Client: The target is a YbgC/YbaW family acyl-CoA thioester hydrolase from Haloferula, possibly just one domain of it.

Target sequence: MNTPAIEIQHLVEFHETDMAGIVHFSNFFRYMEKCEHALARQLDPTGTHFSPESESLWPRVHASCDFHSPARFGDILIIRQFVTRIGDRSITYRFEIQEKAHLCMVATGQLVLAHAKKVHGVLQPQPLPDAIRSLLEPLRIDH

Starting nanobody, numbered sequentially: EVQLVESGGGVVQPGGSLRLSCVASRIDVRLYVTAWYRQTPGNQRDWLATILVDGRTGYADSVKGRFTVSRDNAKNTVYLQMNSLRPEDTALYYCRDLTKGYWGQGTLVTVSS

Structure prediction before any mutation:
Amino acid sequence: MNTPAIEIQHLVEFHETDMAGIVHFSNFFRYMEKCEHALARQLDPTGTHFSPESESLWPRVHASCDFHSPARFGDILIIRQFVTRIGDRSITYRFEIQEKAHLCMVATGQLVLAHAKKVHGVLQPQPLPDAIRSLLEPLRIDH
Amino acid sequence: EVQLVESGGGVVQPGGSLRLSCVASRIDVRLYVTAWYRQTPGNQRDWLATILVDGRTGYADSVKGRFTVSRDNAKNTVYLQMNSLRPEDTALYYCRDLTKGYWGQGTLVTVSS
Repeated sequence: MNTPAIEIQHLVEFHETDMAGIVHFSNFFRYMEKCEHALARQLDPTGTHFSPESESLWPRVHASCDFHSPARFGDILIIRQFVTRIGDRSITYRFEIQEKAHLCMVATGQLVLAHAKKVHGVLQPQPLPDAIRSLLEPLRIDH
Repeated sequence: EVQLVESGGGVVQPGGSLRLSCVASRIDVRLYVTAWYRQTPGNQRDWLATILVDGRTGYADSVKGRFTVSRDNAKNTVYLQMNSLRPEDTALYYCRDLTKGYWGQGTLVTVSS
């Protein structure tokens, strides 16, 4: 249906699982962040806006995940990220996490990033950088 | 040094069409993201359209359906096809490389009867 902004794969490692070999739910937030960082590198290869050296900061202001089926040690997860909203000062990403061998939906999630800049030691909300908005618009899907 | 050269501007009547070209040197348009902007006197440059490396395109609401961005890799050129032009489209039009941030010099489009 909709083309994801980016798709990555992740091999589930033993330390990500519980005693039953099922991925601990908290790791799905790490999987989403891994995918988000991959998109950020694609959009901003010089690191002007998304690197630690940038004056731009991107606090997460919302994170959620729904769990549909278990993932296990040794599974390969397909993680797809979508741009669902581009606000004045924020970006909303949606994620689909699918197990590769059986194509079952493992999890779906959402992250909301806000753009901010440190002014006198305090985070101040800022409009999205023009260049980032311009790069996200071709990737945005209509819900 | 990287250069972006716009051309194709001119005078056109309302409802008319015009195609702008952005010829790049010392960068390969297949590897870089190109966007079109326009500027009216006394205002900041407004984003109009972007074409990504993989060919996906996005448009500002003000031009969606009327303008089309495209790329010709053989000519190292990005185009902006402008249809159904209105007097409010009168502006200086710029192409920009979003990857490195370079700007062209601009080409003037005037829409008047």

Consultant: Every structure and binding change here is a computational prediction, not an experimental observation.

Client: What happens with alanine in place of the binder's Thr99, in CDR3, which grazes the target's Pro45 and Thr46?

Consultant: Predicted affinity is lower. Ala99 makes a backbone hydrogen bond to Thr46, so the contacts don't explain the loss.

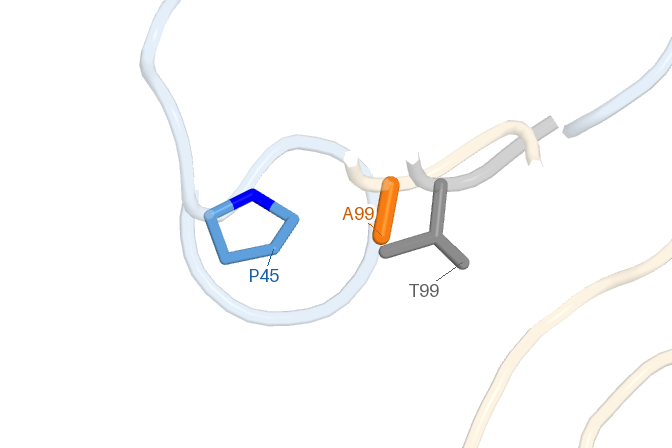
Alanine in place of Thr99 beside target Pro45, with the old side chain gray, the new one orange and the target blue. Here and below, any dashes link polar atoms that lie close in one sampled model; only those that persist from model to model count as bonds in the text.

Client: And aspartate in place of Gly58? That CDR2 glycine lightly brushes the target's Glu137 and Pro138.

Consultant: A large predicted loss, with no reliable binding pose. There may be little room for a side chain, and Glu137 could repel another acid.

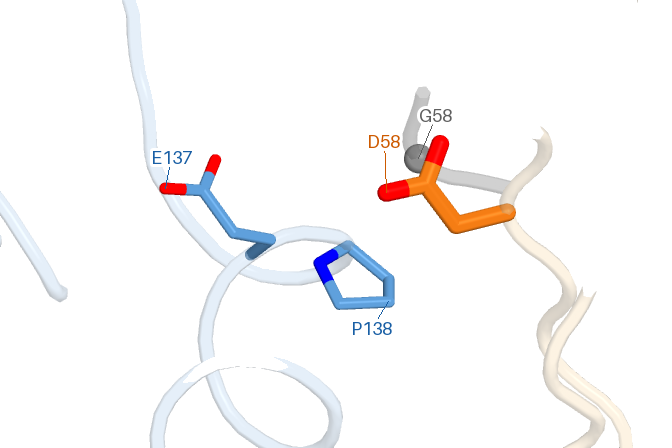
Aspartate in place of Gly58, with target Glu137 and Pro138.

Client: What about proline in place of Gly58, together with lysine in place of Leu52, a CDR2 residue resting on the target's Pro138 and Leu139?

Consultant: The pair underperforms badly in silico, and the model finds no convincing arrangement. Proline might distort the backbone, or lysine bury a charge, but their effects can't be separated.

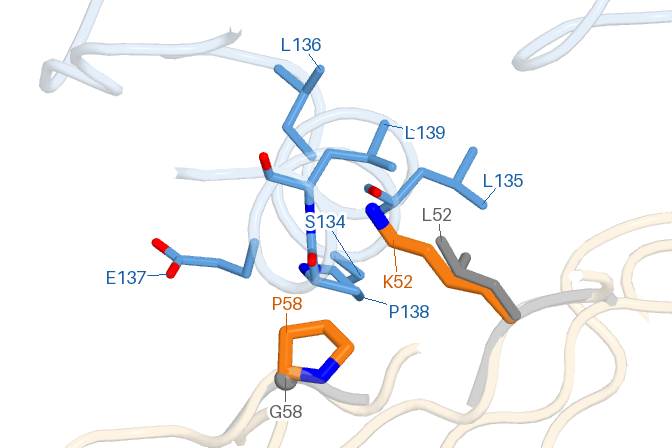
Lysine in place of Leu52 and proline in place of Gly58, overlaid on the earlier pose near target Ser134 to Leu139.

Client: Isoleucine in place of Thr50? This CDR2 threonine hydrogen-bonds to the backbone of target Ser134 and lies against Pro138.

Consultant: The modelled interface deteriorates sharply, leaving no dependable pose. Isoleucine lacks the hydroxyl that probably anchors this spot, and it is bulkier.

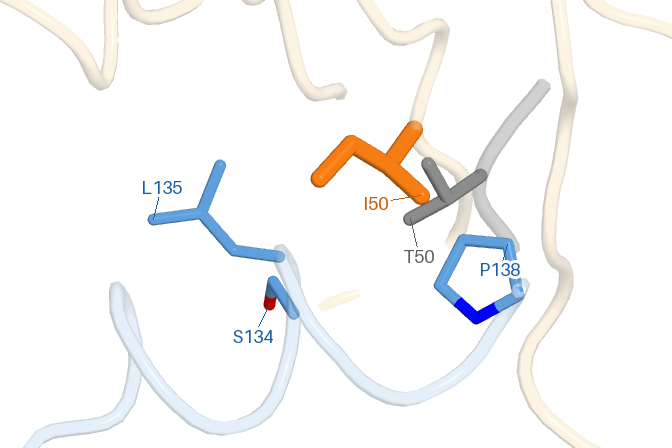
Isoleucine in place of Thr50, with target Ser134, Leu135 and Pro138.

Client: Suppose we have tyrosine in place of Leu52, over the target's Pro138 and Leu139.

Consultant: Predicted affinity is far lower, and the binder's placement becomes uncertain. The ring may be too large for the space leucine fills.

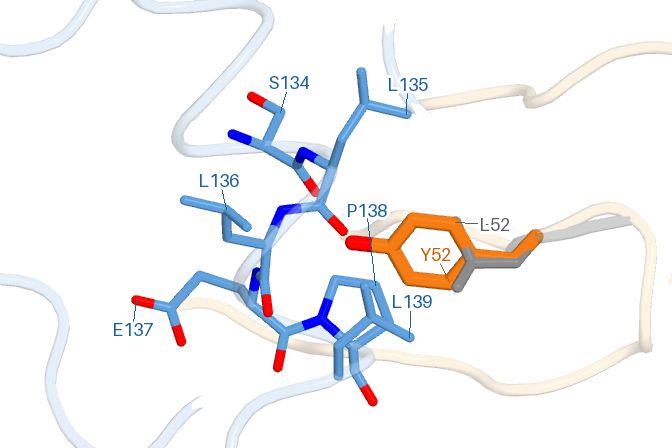
Tyrosine in place of Leu52, overlaid on the earlier pose near target Ser134 to Leu139.

Client: How about tyrosine in place of Arg96, the CDR3 residue that forms a salt bridge with target Asp130?

Consultant: Predicted affinity is about level, so the working design keeps arginine. Tyr96 has no lasting target contact, but the binder's Leu52 reaches target Leu43, and its Leu98 and Thr99 gain backbone hydrogen bonds to His49 and Thr48, respectively. These may offset the missing bridge.

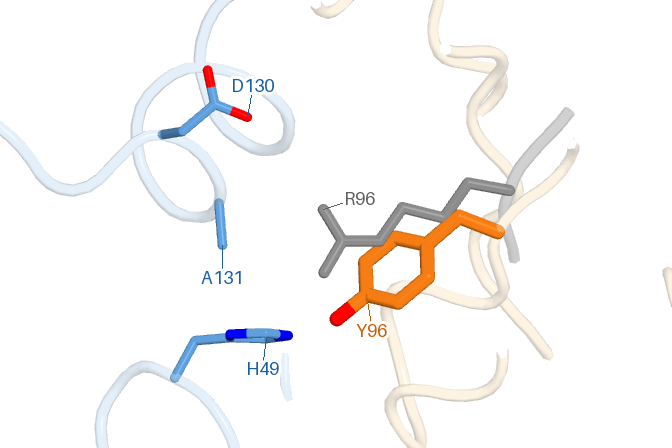
Tyrosine in place of Arg96, with target His49, Asp130 and Ala131.

Client: Lysine in place of Arg56? This CDR2 arginine hydrogen-bonds to the backbone of target Pro4 and leans on Leu139.

Consultant: It underperforms by a wide margin in silico. Lys56 only skims the target's Thr3, Pro4, Pro138 and Leu139. The charge is retained, so arginine's reach and flat, hydrogen-bonding guanidinium group probably matter.

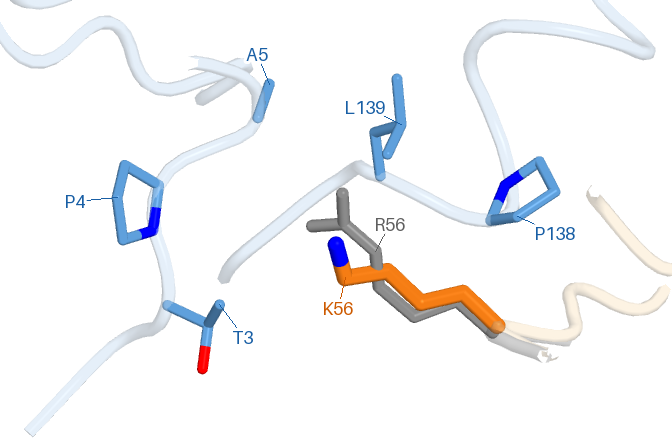
Lysine in place of Arg56, with target Thr3, Pro4, Ala5, Pro138 and Leu139.

Client: What does glutamine in place of Leu52 do against the target's Pro138 and Leu139?

Consultant: It brings a predicted loss. Gln52 keeps both contacts and hydrogen-bonds to the backbone of target Leu135, while the binder's Arg56 adds contacts with Thr3 and Pro138. Shielding a polar amide from water on this greasy patch may cost more than those additions return.

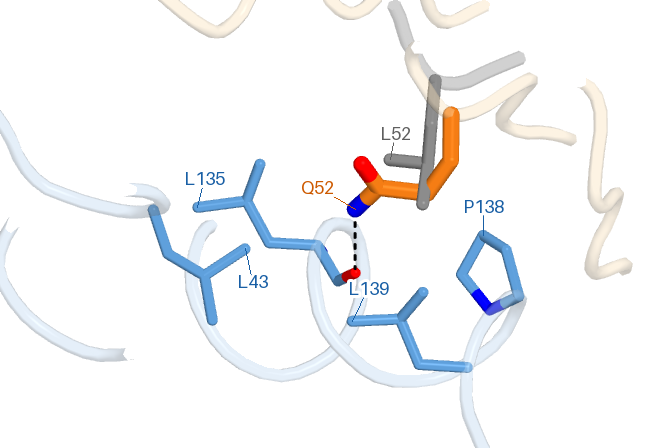
Glutamine in place of Leu52, with target Leu43, Leu135, Pro138 and Leu139.

Client: And isoleucine in place of Leu52, on that same patch?

Consultant: The modelled interface deteriorates. Ile52 still sits on the target's Pro138 and Leu139, so the contacts offer no explanation. Branching nearer the backbone may fit less well.

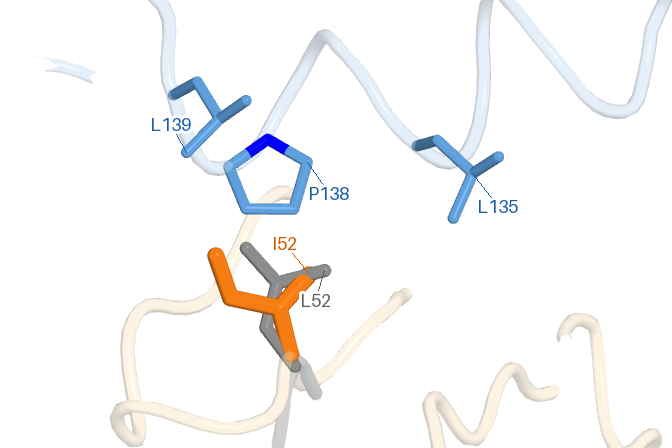
Isoleucine in place of Leu52, with target Leu135, Pro138 and Leu139.

Client: Threonine in place of Val53, a CDR2 residue with no consistent target contact?

Consultant: A predicted gain, and Thr53 joins the working design. It doesn't engage the target either, but the binder's Leu98 and Thr99 gain backbone hydrogen bonds to target His49 and Thr48. The effect is presumably indirect, and those bonds also appeared with Tyr96 without a net benefit.

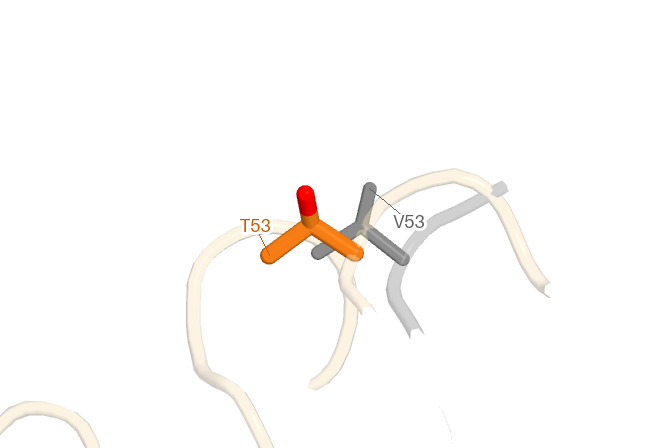
Threonine in place of Val53, with no target residue close enough to show.

Client: What about aspartate in place of Gly101, in CDR3? The glycine has no regular contact with the target.

Consultant: Predicted affinity is higher, and the change is kept. Asp101 rests against target His49, likely extending the interface with a polar partner suited to histidine.

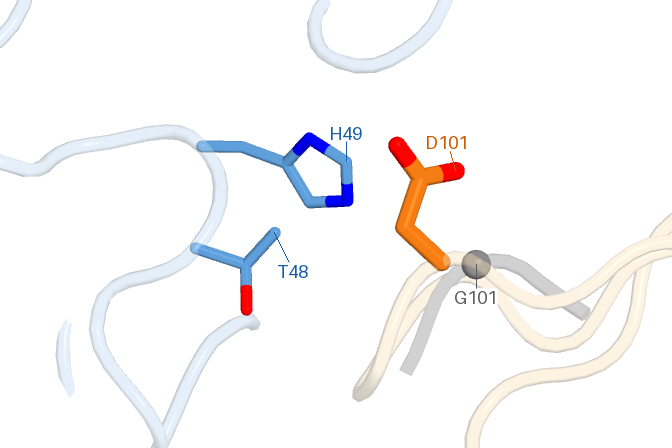
Aspartate in place of Gly101, with target Thr48 and His49.

Client: Isoleucine in place of Gly58, at the edge of the target's Glu137 and Pro138?

Consultant: The predicted loss is large, with no trustworthy pose. Since an uncharged replacement fares like aspartate, crowding or a need for glycine's backbone freedom is a likelier explanation than charge alone.

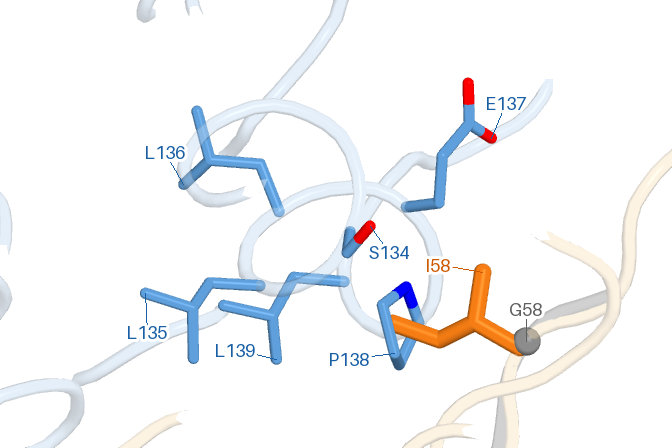
Isoleucine in place of Gly58, overlaid on the earlier pose near target Ser134 to Leu139.

Client: Serine in place of Thr34, in CDR1, which makes no sustained target contact?

Consultant: The two perform about equally in silico, and threonine stays. Ser34 also remains clear of the target, so the methyl group seems to matter little.

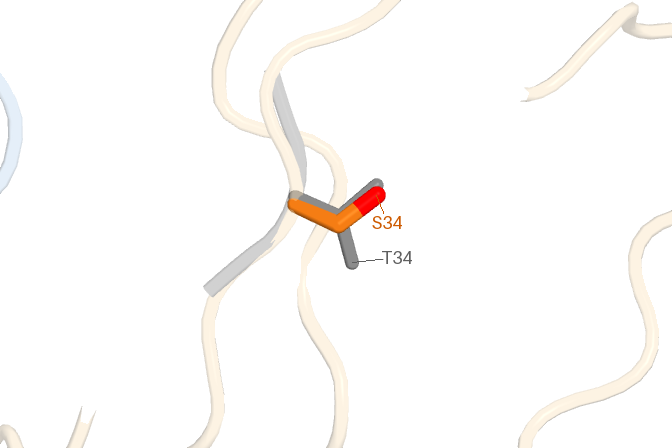
Serine in place of Thr34, with no target residue close enough to show.

Client: Phenylalanine in place of Arg56? The arginine now hydrogen-bonds to the backbone of both target Pro4 and Ala5, and still touches Leu139.

Consultant: Predicted affinity is much lower, and no pose is credible. Phenylalanine's ring cannot make those hydrogen bonds. As with lysine, losing the guanidinium group is the likely cause.

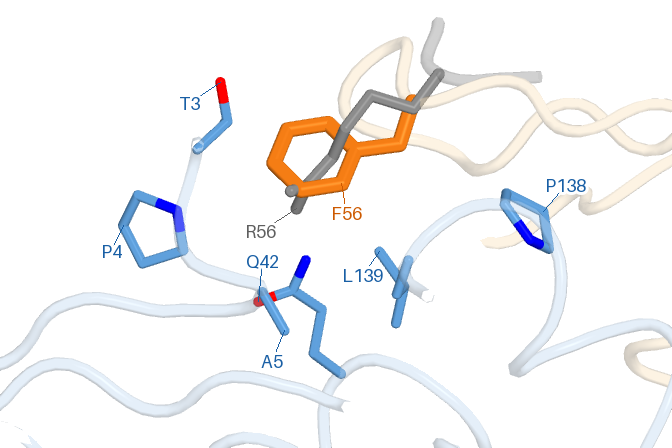
Phenylalanine in place of Arg56, with target Thr3, Pro4, Ala5 and Leu139.

Client: And phenylalanine in place of Leu52, which now nestles against the target's Leu43, Pro138 and Leu139?

Consultant: The modelled interface deteriorates greatly. Phe52 keeps those partners and adds Leu135, while the binder's Trp47 and Arg96 pick up target Pro138 and Ala131. However, binder Tyr37 loses its hydrogen bond and packing with Asp130, and Thr50 stops packing against Ser134. The ring probably shifts the binder off those anchors.

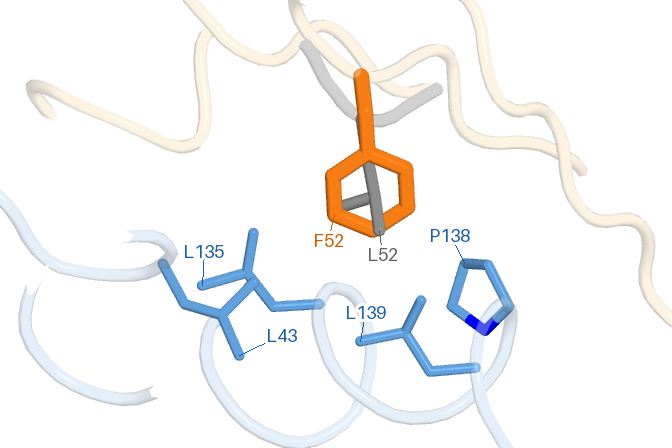
Phenylalanine in place of Leu52, with target Leu43, Leu135, Pro138 and Leu139.

Client: What about serine in place of Val33, in CDR1, together with arginine in place of Lys100, in CDR3? The valine lies against target Leu135, and the lysine against Thr46.

Consultant: The pair outperforms the working design in silico, and both are kept. Ser33 only grazes Leu135 and Arg100 has no persistent contact, but the binder's Leu52 now reaches Leu135. The smaller serine may make room for it, though neither change can be credited alone.

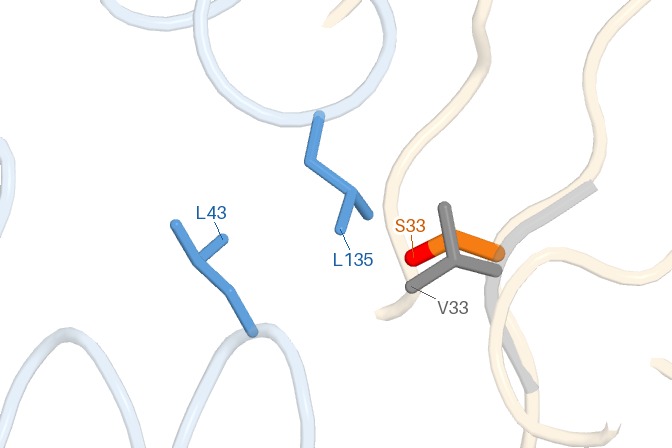
Serine in place of Val33, with target Leu43 and Leu135.

Client: Which design comes out best overall?

Consultant: The one carrying Ser33, Thr53, Arg100 and Asp101. Its predicted affinity is far higher than the starting nanobody's, and its interface is modelled with confidence.

Final sequence: EVQLVESGGGVVQPGGSLRLSCVASRIDVRLYSTAWYRQTPGNQRDWLATILTDGRTGYADSVKGRFTVSRDNAKNTVYLQMNSLRPEDTALYYCRDLTRDYWGQGTLVTVSS

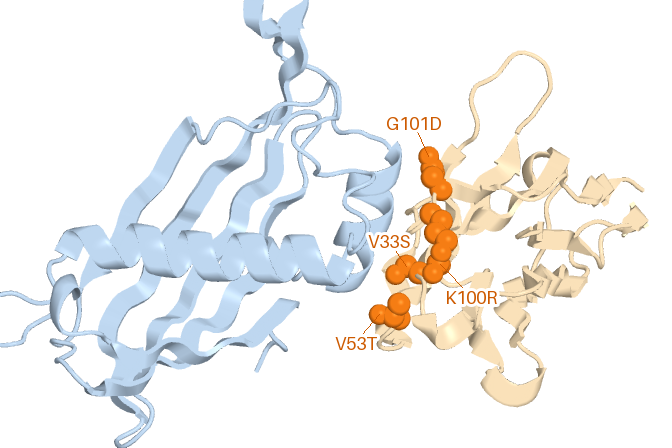
The final complex, with the target pale blue, the binder pale orange and the changed side chains as orange spheres.

Client: So what does this target want from a binder?

Consultant: The predictions favor a precise fit along the target's helical surface from Asp130 to Leu139. In CDR2, that means leucine at 52 for the hydrophobic patch of Leu43, Leu135, Pro138 and Leu139, threonine at 50 for the Ser134 backbone, arginine at 56 for the Pro4 and Ala5 backbone, and glycine at 58.

The binder's framework adds Tyr37, hydrogen-bonding to target Asp130 and Ser134, and Trp47, against Ser134 and Glu137, though neither is varied here. In CDR3, the predictions favor Thr99 and Asp101 along the target's Pro45 to His49 loop, with Leu98 linking loop and helix. The salt bridge from binder Arg96 appears replaceable.

They argue against aromatic, polar or beta-branched replacements at 52, adding a side chain at 58, and giving up the hydroxyl at 50 or the guanidinium at 56. Extra contacts alone don't ensure higher predicted affinity, especially when existing anchors are lost.